Tuning a nanobody against a Proteiniborus coiled-coil protein

The target was a t-SNARE coiled-coil homology domain-containing protein from Proteiniborus, possibly just one domain of it, and the binder was a nanobody (VHH) facing its helices.

Target sequence: MEDNRTIQEIINQLNMIEKEHQHILEHVNSIDLLMTDDNNGRVKDVDIGRKLDTLKQKIEDVVETSNEITSILNQQM

Starting nanobody: QVQLVESGGGLVQAGGSLRLSCAASGISLRLYYPGWYRQAPGKERELVAGIRSRDGSTYYADSVKGRFTISRDNAKNTVYLQMNSLKPEDTAVYYCAASVARGAEPAYWGQGTQVTVSS

Predicted complex (target, then binder):
């Protein structure tokens, strides 16, 4: 990798990806709380709960992959 | 407003024990990845212990393995750090923190609690 300025800009973009996905996870957590709130009168749905868990996992996998790339790039500087 | 409030710090002699508590409000800790960080004078903040998954798997820094235990009580919305066999090198400000995703930087931080281990 030739230019530390280029590497740093790539890391900046990866950090933005992580930040944006953290906001997405806050929304998923809000849905999770609503699906477990007895005061809403909504039927709790085991299948929706499983799909919410899968959704969280997929978003967390995006963040994890982004962090792995950042780690590799930091070692090259 | 999200708030993480640490307690249980203090002065303890080497070989002693302390239990730190972190009470959360404004979030449900079961949906987050809590951890403990510490910062000694003149040093960078380091991750000491963390909960890495929703099923409760844990991480510990090598310097504290076998001596410190992180745990969570979801009903009390609280995370704990049991610190045994304390050494002067453990002297630091200890911070409770919570990440929204595994391996991510914490989204929320406590104010910190001082732990001082005397010889």
């Amino acid at each position: 990798m030739e230019d530390n300025r280029t590497i740093q800009e790539i890391i900046n973009q990866l950090n933005m990806i992580e930040k944006e996905h953290q906001h997405i996870l806050e929304h998923v957590n809000s849905i999770d709380l609503l699906m477990t709130d007895d005061n809403n009168g909504r039927v709790k749905d085991v299948d929706i709960g499983r799909k919410l868990d899968t959704l969280k996992q997929k978003i967390e996998d995006v963040v994890e992959t982004s962090n792995e790339i950042t780690s590799i790039l930091n070692q090259q500087m | 407003q999200v708030q993480l409030v640490e307690s249980g710090g203090g002065l303890v002699q080497a070989g002693g024990s302390l239990r730190l508590s972190c009470a959360a409000s404004g979030i449900s800790l079961r949906l987050y990845y809590p951890g403990w960080y510490r910062q000694a004078p003149g040093k960078e903040r380091e991750l000491v212990a963390g909960i890495r998954s929703r099923d409760g798997s844990t991480y510990y820094a090598d310097s504290v393995k076998g001596r410190f235990t992180i745990s969570r009580d979801n009903a009390k919305n609280t995370v704990y750090l049991q610190m045994n066999s304390l050494k002067p090198e453990d002297t630091a400000v200890y911070y409770c923190a919570a990440s929204v995703a595994r391996g991510a930087e914490p989204a929320y931080w406590g104010q910190g609690t001082q732990v001082t281990v005397s010889s």

The site covered two helical stretches, roughly E18 to L33 and G49 to N67, where many acidic residues lay alongside K56 and hydrophobic residues such as L25, V28 and V63. Numbering runs sequentially along each chain, with no antibody scheme. All structures here were modeled, so read every effect on binding as a prediction rather than a measurement.

1. The first step was Y to S at position 33 in CDR1, where the tyrosine lay against target E60 and hydrogen-bonded to it. The change was predicted to help binding, and the variant became the current lead. Serine kept the bond while the nanobody shifted: binder G26, I27 and S28 reached target N29, binder Y32 left target E26, and binder R54 moved away from the like charge of target K56. The smaller residue may have allowed a better overall seating.

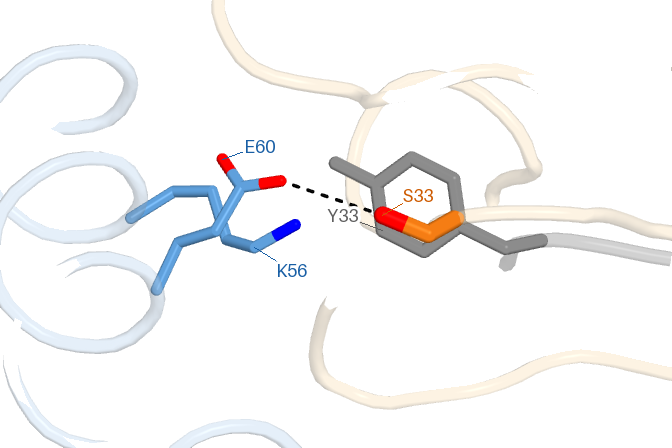
Y to S at position 33, with the old side chain gray, the new one orange, and target K56 and E60 blue. Here and below, any dashes link polar atoms that lie close in one sampled model; a bond that most other predictions lack is treated as absent in the text.

2. Next came Y to N at position 32 in CDR1, whose ring rested on target L25 and N29. This was likely a far poorer binder than the current lead. No reliable pose emerged, but asparagine plausibly lacked the surface to cover the hydrophobic L25.

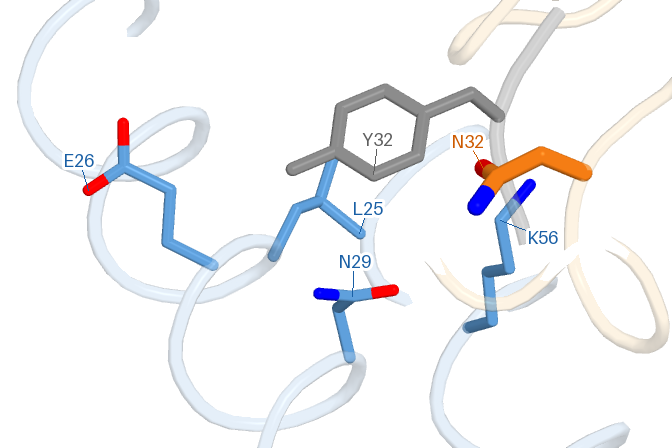
Y to N at position 32, with target L25, E26, N29 and K56.

3. This step paired L to Y at position 31 with Y to L at position 32. Binder L31 touched target V28, N29, D32 and K56, with a backbone hydrogen bond to K56, while Y32 covered L25 and N29. Predicted recognition of the target was far poorer than in the current lead, and the complex could not be modeled with confidence. A crowded tyrosine or the missing ring at 32 could have been responsible, but the two effects were not separated.

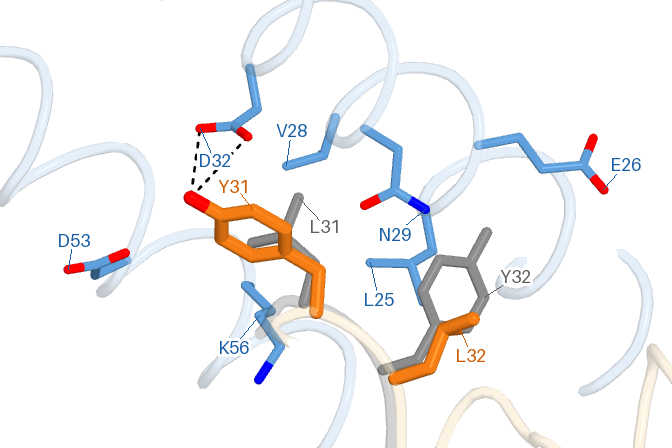
L to Y at position 31 and Y to L at position 32, with target residues including L25, V28, N29 and K56.

4. In CDR2, R to H at position 52 replaced an arginine that leaned on target E64 and formed a salt bridge with it. The change was predicted to hurt binding. The variant's placement was uncertain, though histidine, being shorter and mostly uncharged, would probably be a weaker partner for the glutamate.

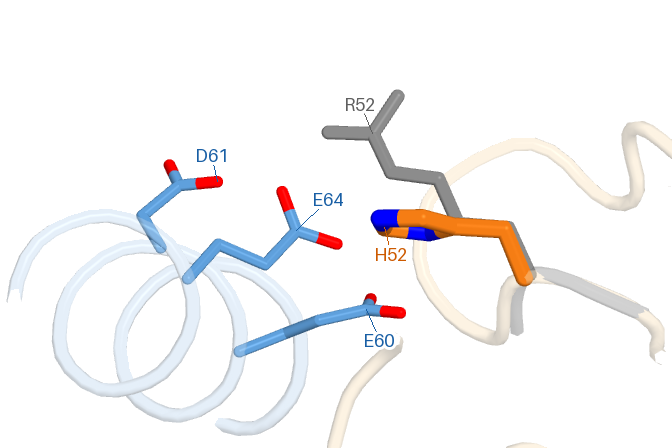
R to H at position 52, overlaid on the earlier design's pose, with target E60, D61 and E64.

5. S to L at position 28 in CDR1 replaced a serine that hydrogen-bonded to target D32 and, through its backbone, to N29. The result was a poorer predicted binder than the current lead. Leucine kept the backbone bond and lay against target D32 and L33, but binder R30 lost its salt bridge to target D53, and binder Y32 came off N29. The extra bulk may have disturbed the loop.

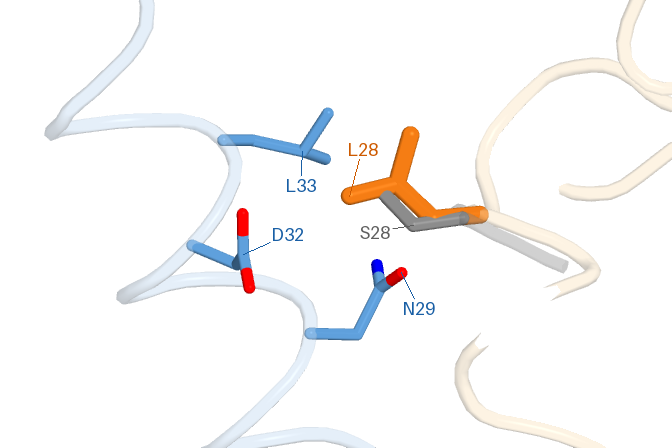
S to L at position 28, with target N29, D32 and L33.

6. Two CDR3 substitutions came together, A to R at position 101 and A to H at position 107. Binder A101 sat against target E60 and V63, while A107 only grazed Q22. Computed recognition was far poorer than in the current lead, with no dependable pose. Arginine may have been too large despite the attractive acids nearby, although the histidine could also have been the cause.

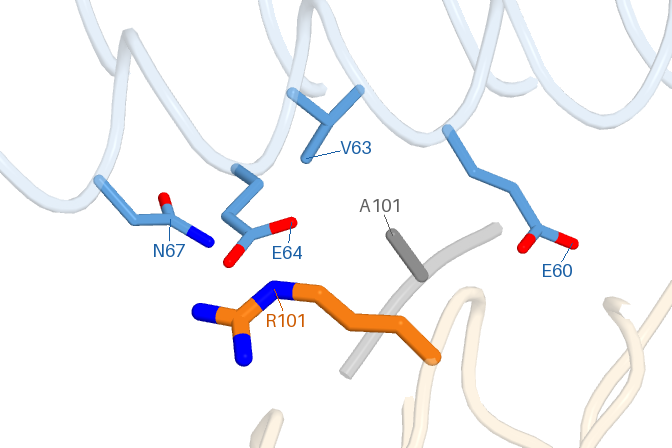
A to R at position 101, with target E60, V63, E64 and N67.

7. S to G at position 28 removed the side chain from the serine that bonded to target D32 and N29. The change was predicted to be neutral for binding and was not kept. The backbone bond to N29 survived, while the D32 bond and binder L31's contact with target V28 disappeared. This suggested that the hydroxyl mattered less than small size.

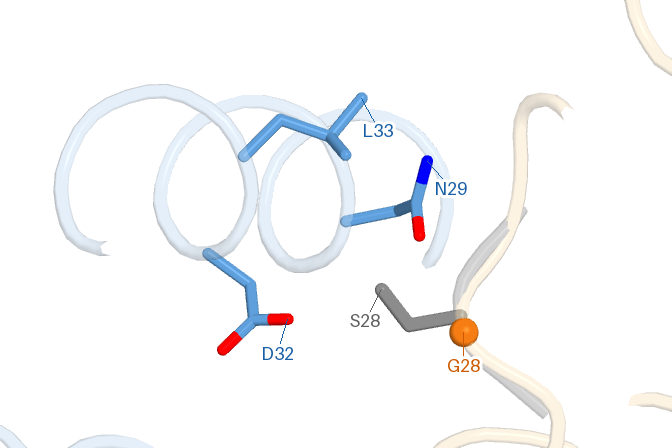
S to G at position 28, with target N29, D32 and L33.

8. The same serine, with its bonds to target N29 and D32, was changed again by S to E at position 28. The variant was expected to bind less well than the current lead. No trustworthy pose was found, but a longer, negative side chain beside target D32 could bring both crowding and repulsion.

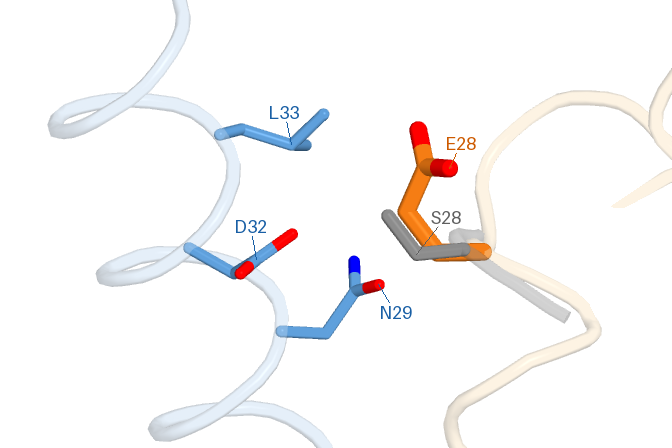
S to E at position 28, with target N29, D32 and L33.

9. Y to T at position 32 exchanged the ring on target L25 and N29 for a short, branched side chain. Predicted recognition was poorer than in the current lead, and the binding geometry remained unresolved. As with asparagine, the loss of a broad aromatic surface was a likely reason.

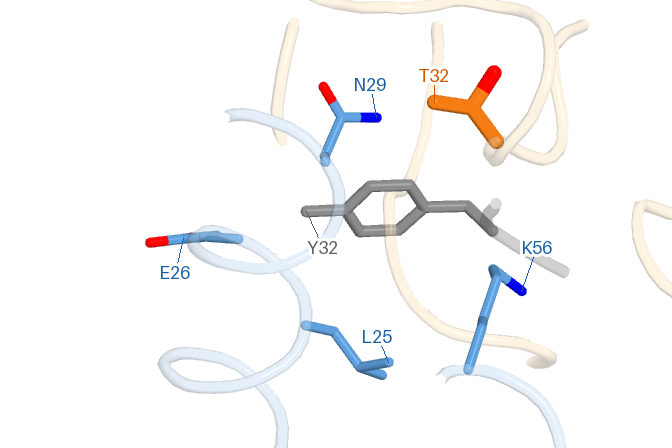
Y to T at position 32, with target L25, E26, N29 and K56.

10. A to P at position 104 altered a CDR3 residue that rested on target E18. The change was predicted to hurt binding badly. There was no reliable complex to inspect, but proline restricts the backbone and removes its amide hydrogen, which may have distorted the loop.

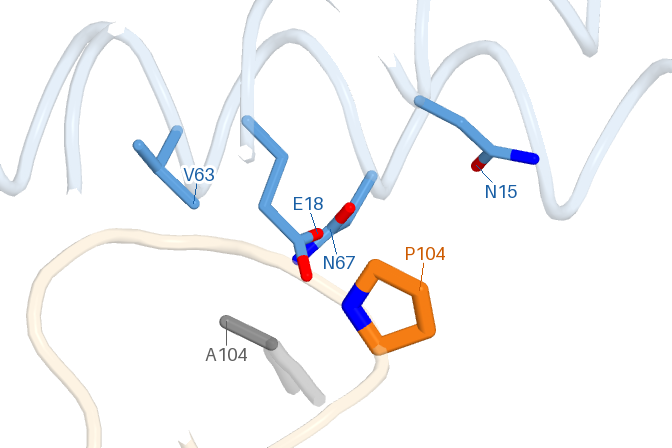
A to P at position 104, overlaid on the earlier design's pose, with target N15, E18, V63 and N67.

11. L to F at position 31 put a ring where leucine met target V28, N29, D32 and K56. Predicted binding was on par with the current lead, so leucine stayed. Phenylalanine touched the same residues, though the backbone bond to K56 and binder Y32's contact with N29 were lost. The spot seemed to accept a larger hydrophobic group without rewarding it.

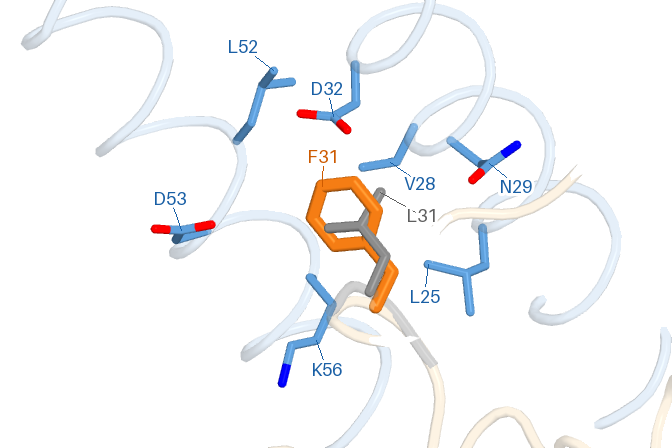
L to F at position 31, with target residues including V28, N29, D32 and K56.

12. S to N at position 53 in CDR2 replaced a serine that hydrogen-bonded to target K56 and, by its backbone, to E60. Modeled recognition was about equal to that of the current lead, which was retained. Asparagine bonded to E60 and lay against it but gave up K56, and binder Y32 lost touch with target N29. The gains and losses apparently balanced.

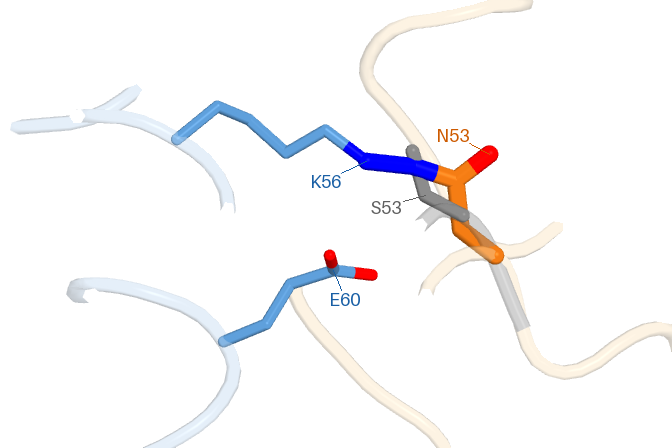
S to N at position 53, with target K56 and E60.

13. L to G at position 31 removed the side chain lying among target V28, N29, D32 and K56. The change was predicted to hurt binding. Glycine only brushed target L25 and K56, binder G26 and I27 lost N29, and binder S28 lost its bond to D32. Binder R30 also came near the like charge of K56. Leucine's bulk probably helped seat the whole of CDR1.

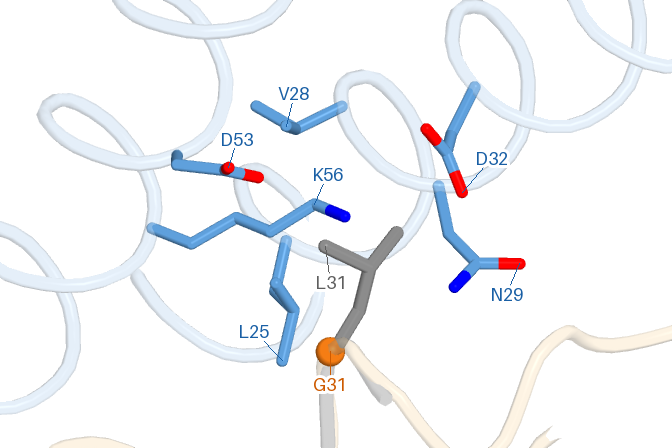
L to G at position 31, with target residues including L25, V28, D32 and K56.

14. Y to W at position 32 enlarged the ring that rested on target L25 and N29. This was a better predicted binder, and it became the current lead. Tryptophan covered target L25 and E26 and hydrogen-bonded to N29. The indole's broad face and NH donor apparently outweighed the loss of hydrogen bonds from binder S28 to target D32 and from the binder E105 backbone to target Q22.

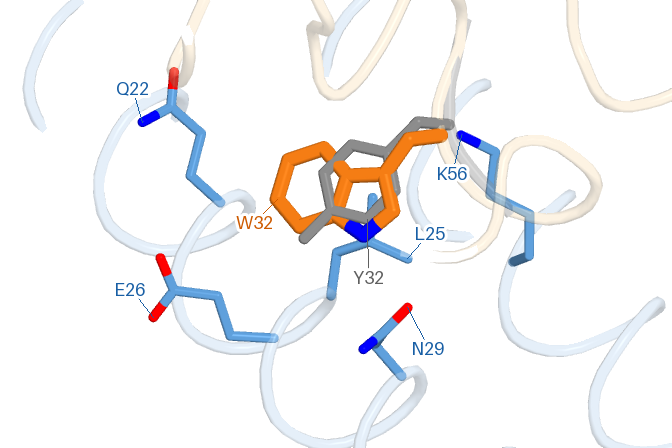
Y to W at position 32, with target Q22, L25, E26, N29 and K56.

15. In CDR3, A to N at position 104 came with E to H at position 105. Both original residues met target E18, the alanine by packing and the glutamate through a backbone hydrogen bond. Predicted recognition was poorer than in the current lead. N104 lay on target V63 instead and H105 scarcely reached E18, although binder R102 gained a backbone bond to target N67. Loosening the hold on E18 may have been the cost, but neither substitution could be singled out.

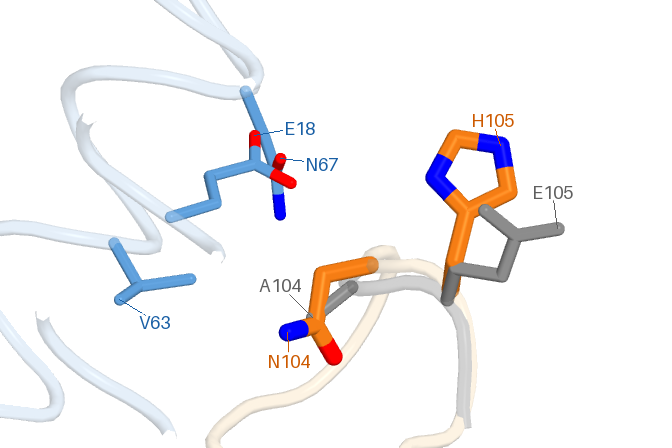
A to N at position 104 and E to H at position 105, with target E18, V63 and N67.

16. S to Y at position 33 restored the original tyrosine, alongside E to T at position 105. By then binder S33 only grazed target E60, and the E105 backbone bonded to target E18. The pair was predicted to help binding and was carried forward. Y33 made only faint contact with target K56 and E60, and T105 kept the backbone bond. Binder S28 regained its bond to target D32, R52 added a salt bridge to E60, and R54 bonded to the Q57 backbone, while some packing on target N29 and E60 was lost. Removing a negative charge near E18 may have helped, but neither substitution was tested alone in this background.

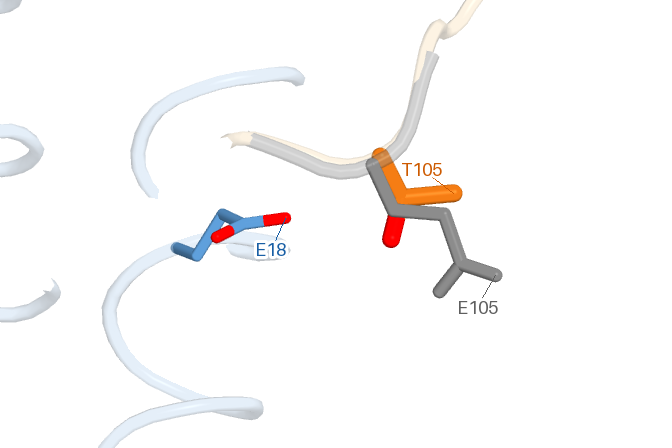
E to T at position 105, with target E18.

The design from step 16 was the best overall. It was predicted to bind far better than the start, with moderate confidence in its modeled interface. Since position 33 had reverted, its only net substitutions were Y to W at position 32 and E to T at position 105.

Final nanobody: QVQLVESGGGLVQAGGSLRLSCAASGISLRLWYPGWYRQAPGKERELVAGIRSRDGSTYYADSVKGRFTISRDNAKNTVYLQMNSLKPEDTAVYYCAASVARGATPAYWGQGTQVTVSS

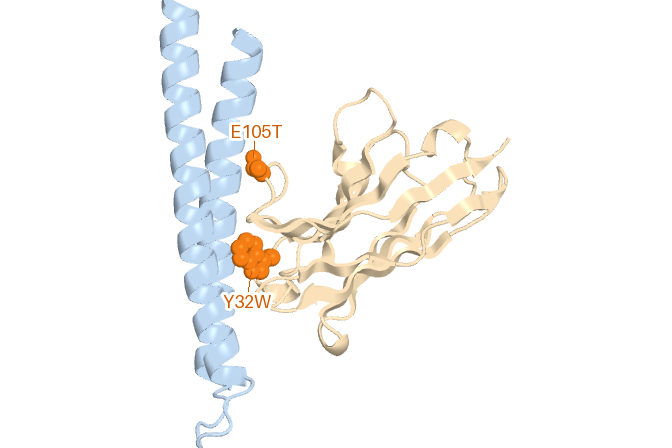
The whole final complex, with the target pale blue, the binder pale orange, and side chains that differ from the start as orange spheres.

For this target, the predictions favored a CDR1 seated closely around target N29. That meant a large aromatic at binder position 32, best of all tryptophan, over target L25 and E26, leucine or phenylalanine at 31 against V28 and K56, and serine or glycine at 28. Position 53 accepted serine or asparagine, and the preference at 33 remained unsettled.

The final model also paired arginines with the target's acids: binder R30 with D32 and D53, R52 with E60 and E64, and R54 with E60 and D61, though only R52 was tested by substitution. In CDR3, compact binder residues V100, A101, A104 and A107 covered target E18, Q22, L25 and V63, with an uncharged T105 beside E18.

The predictions argued against small residues at binder positions 31 and 32, bulk or negative charge at 28, histidine at 52 and proline at 104. They also disfavored enlarging the CDR3 alanines, although that evidence came from paired substitutions.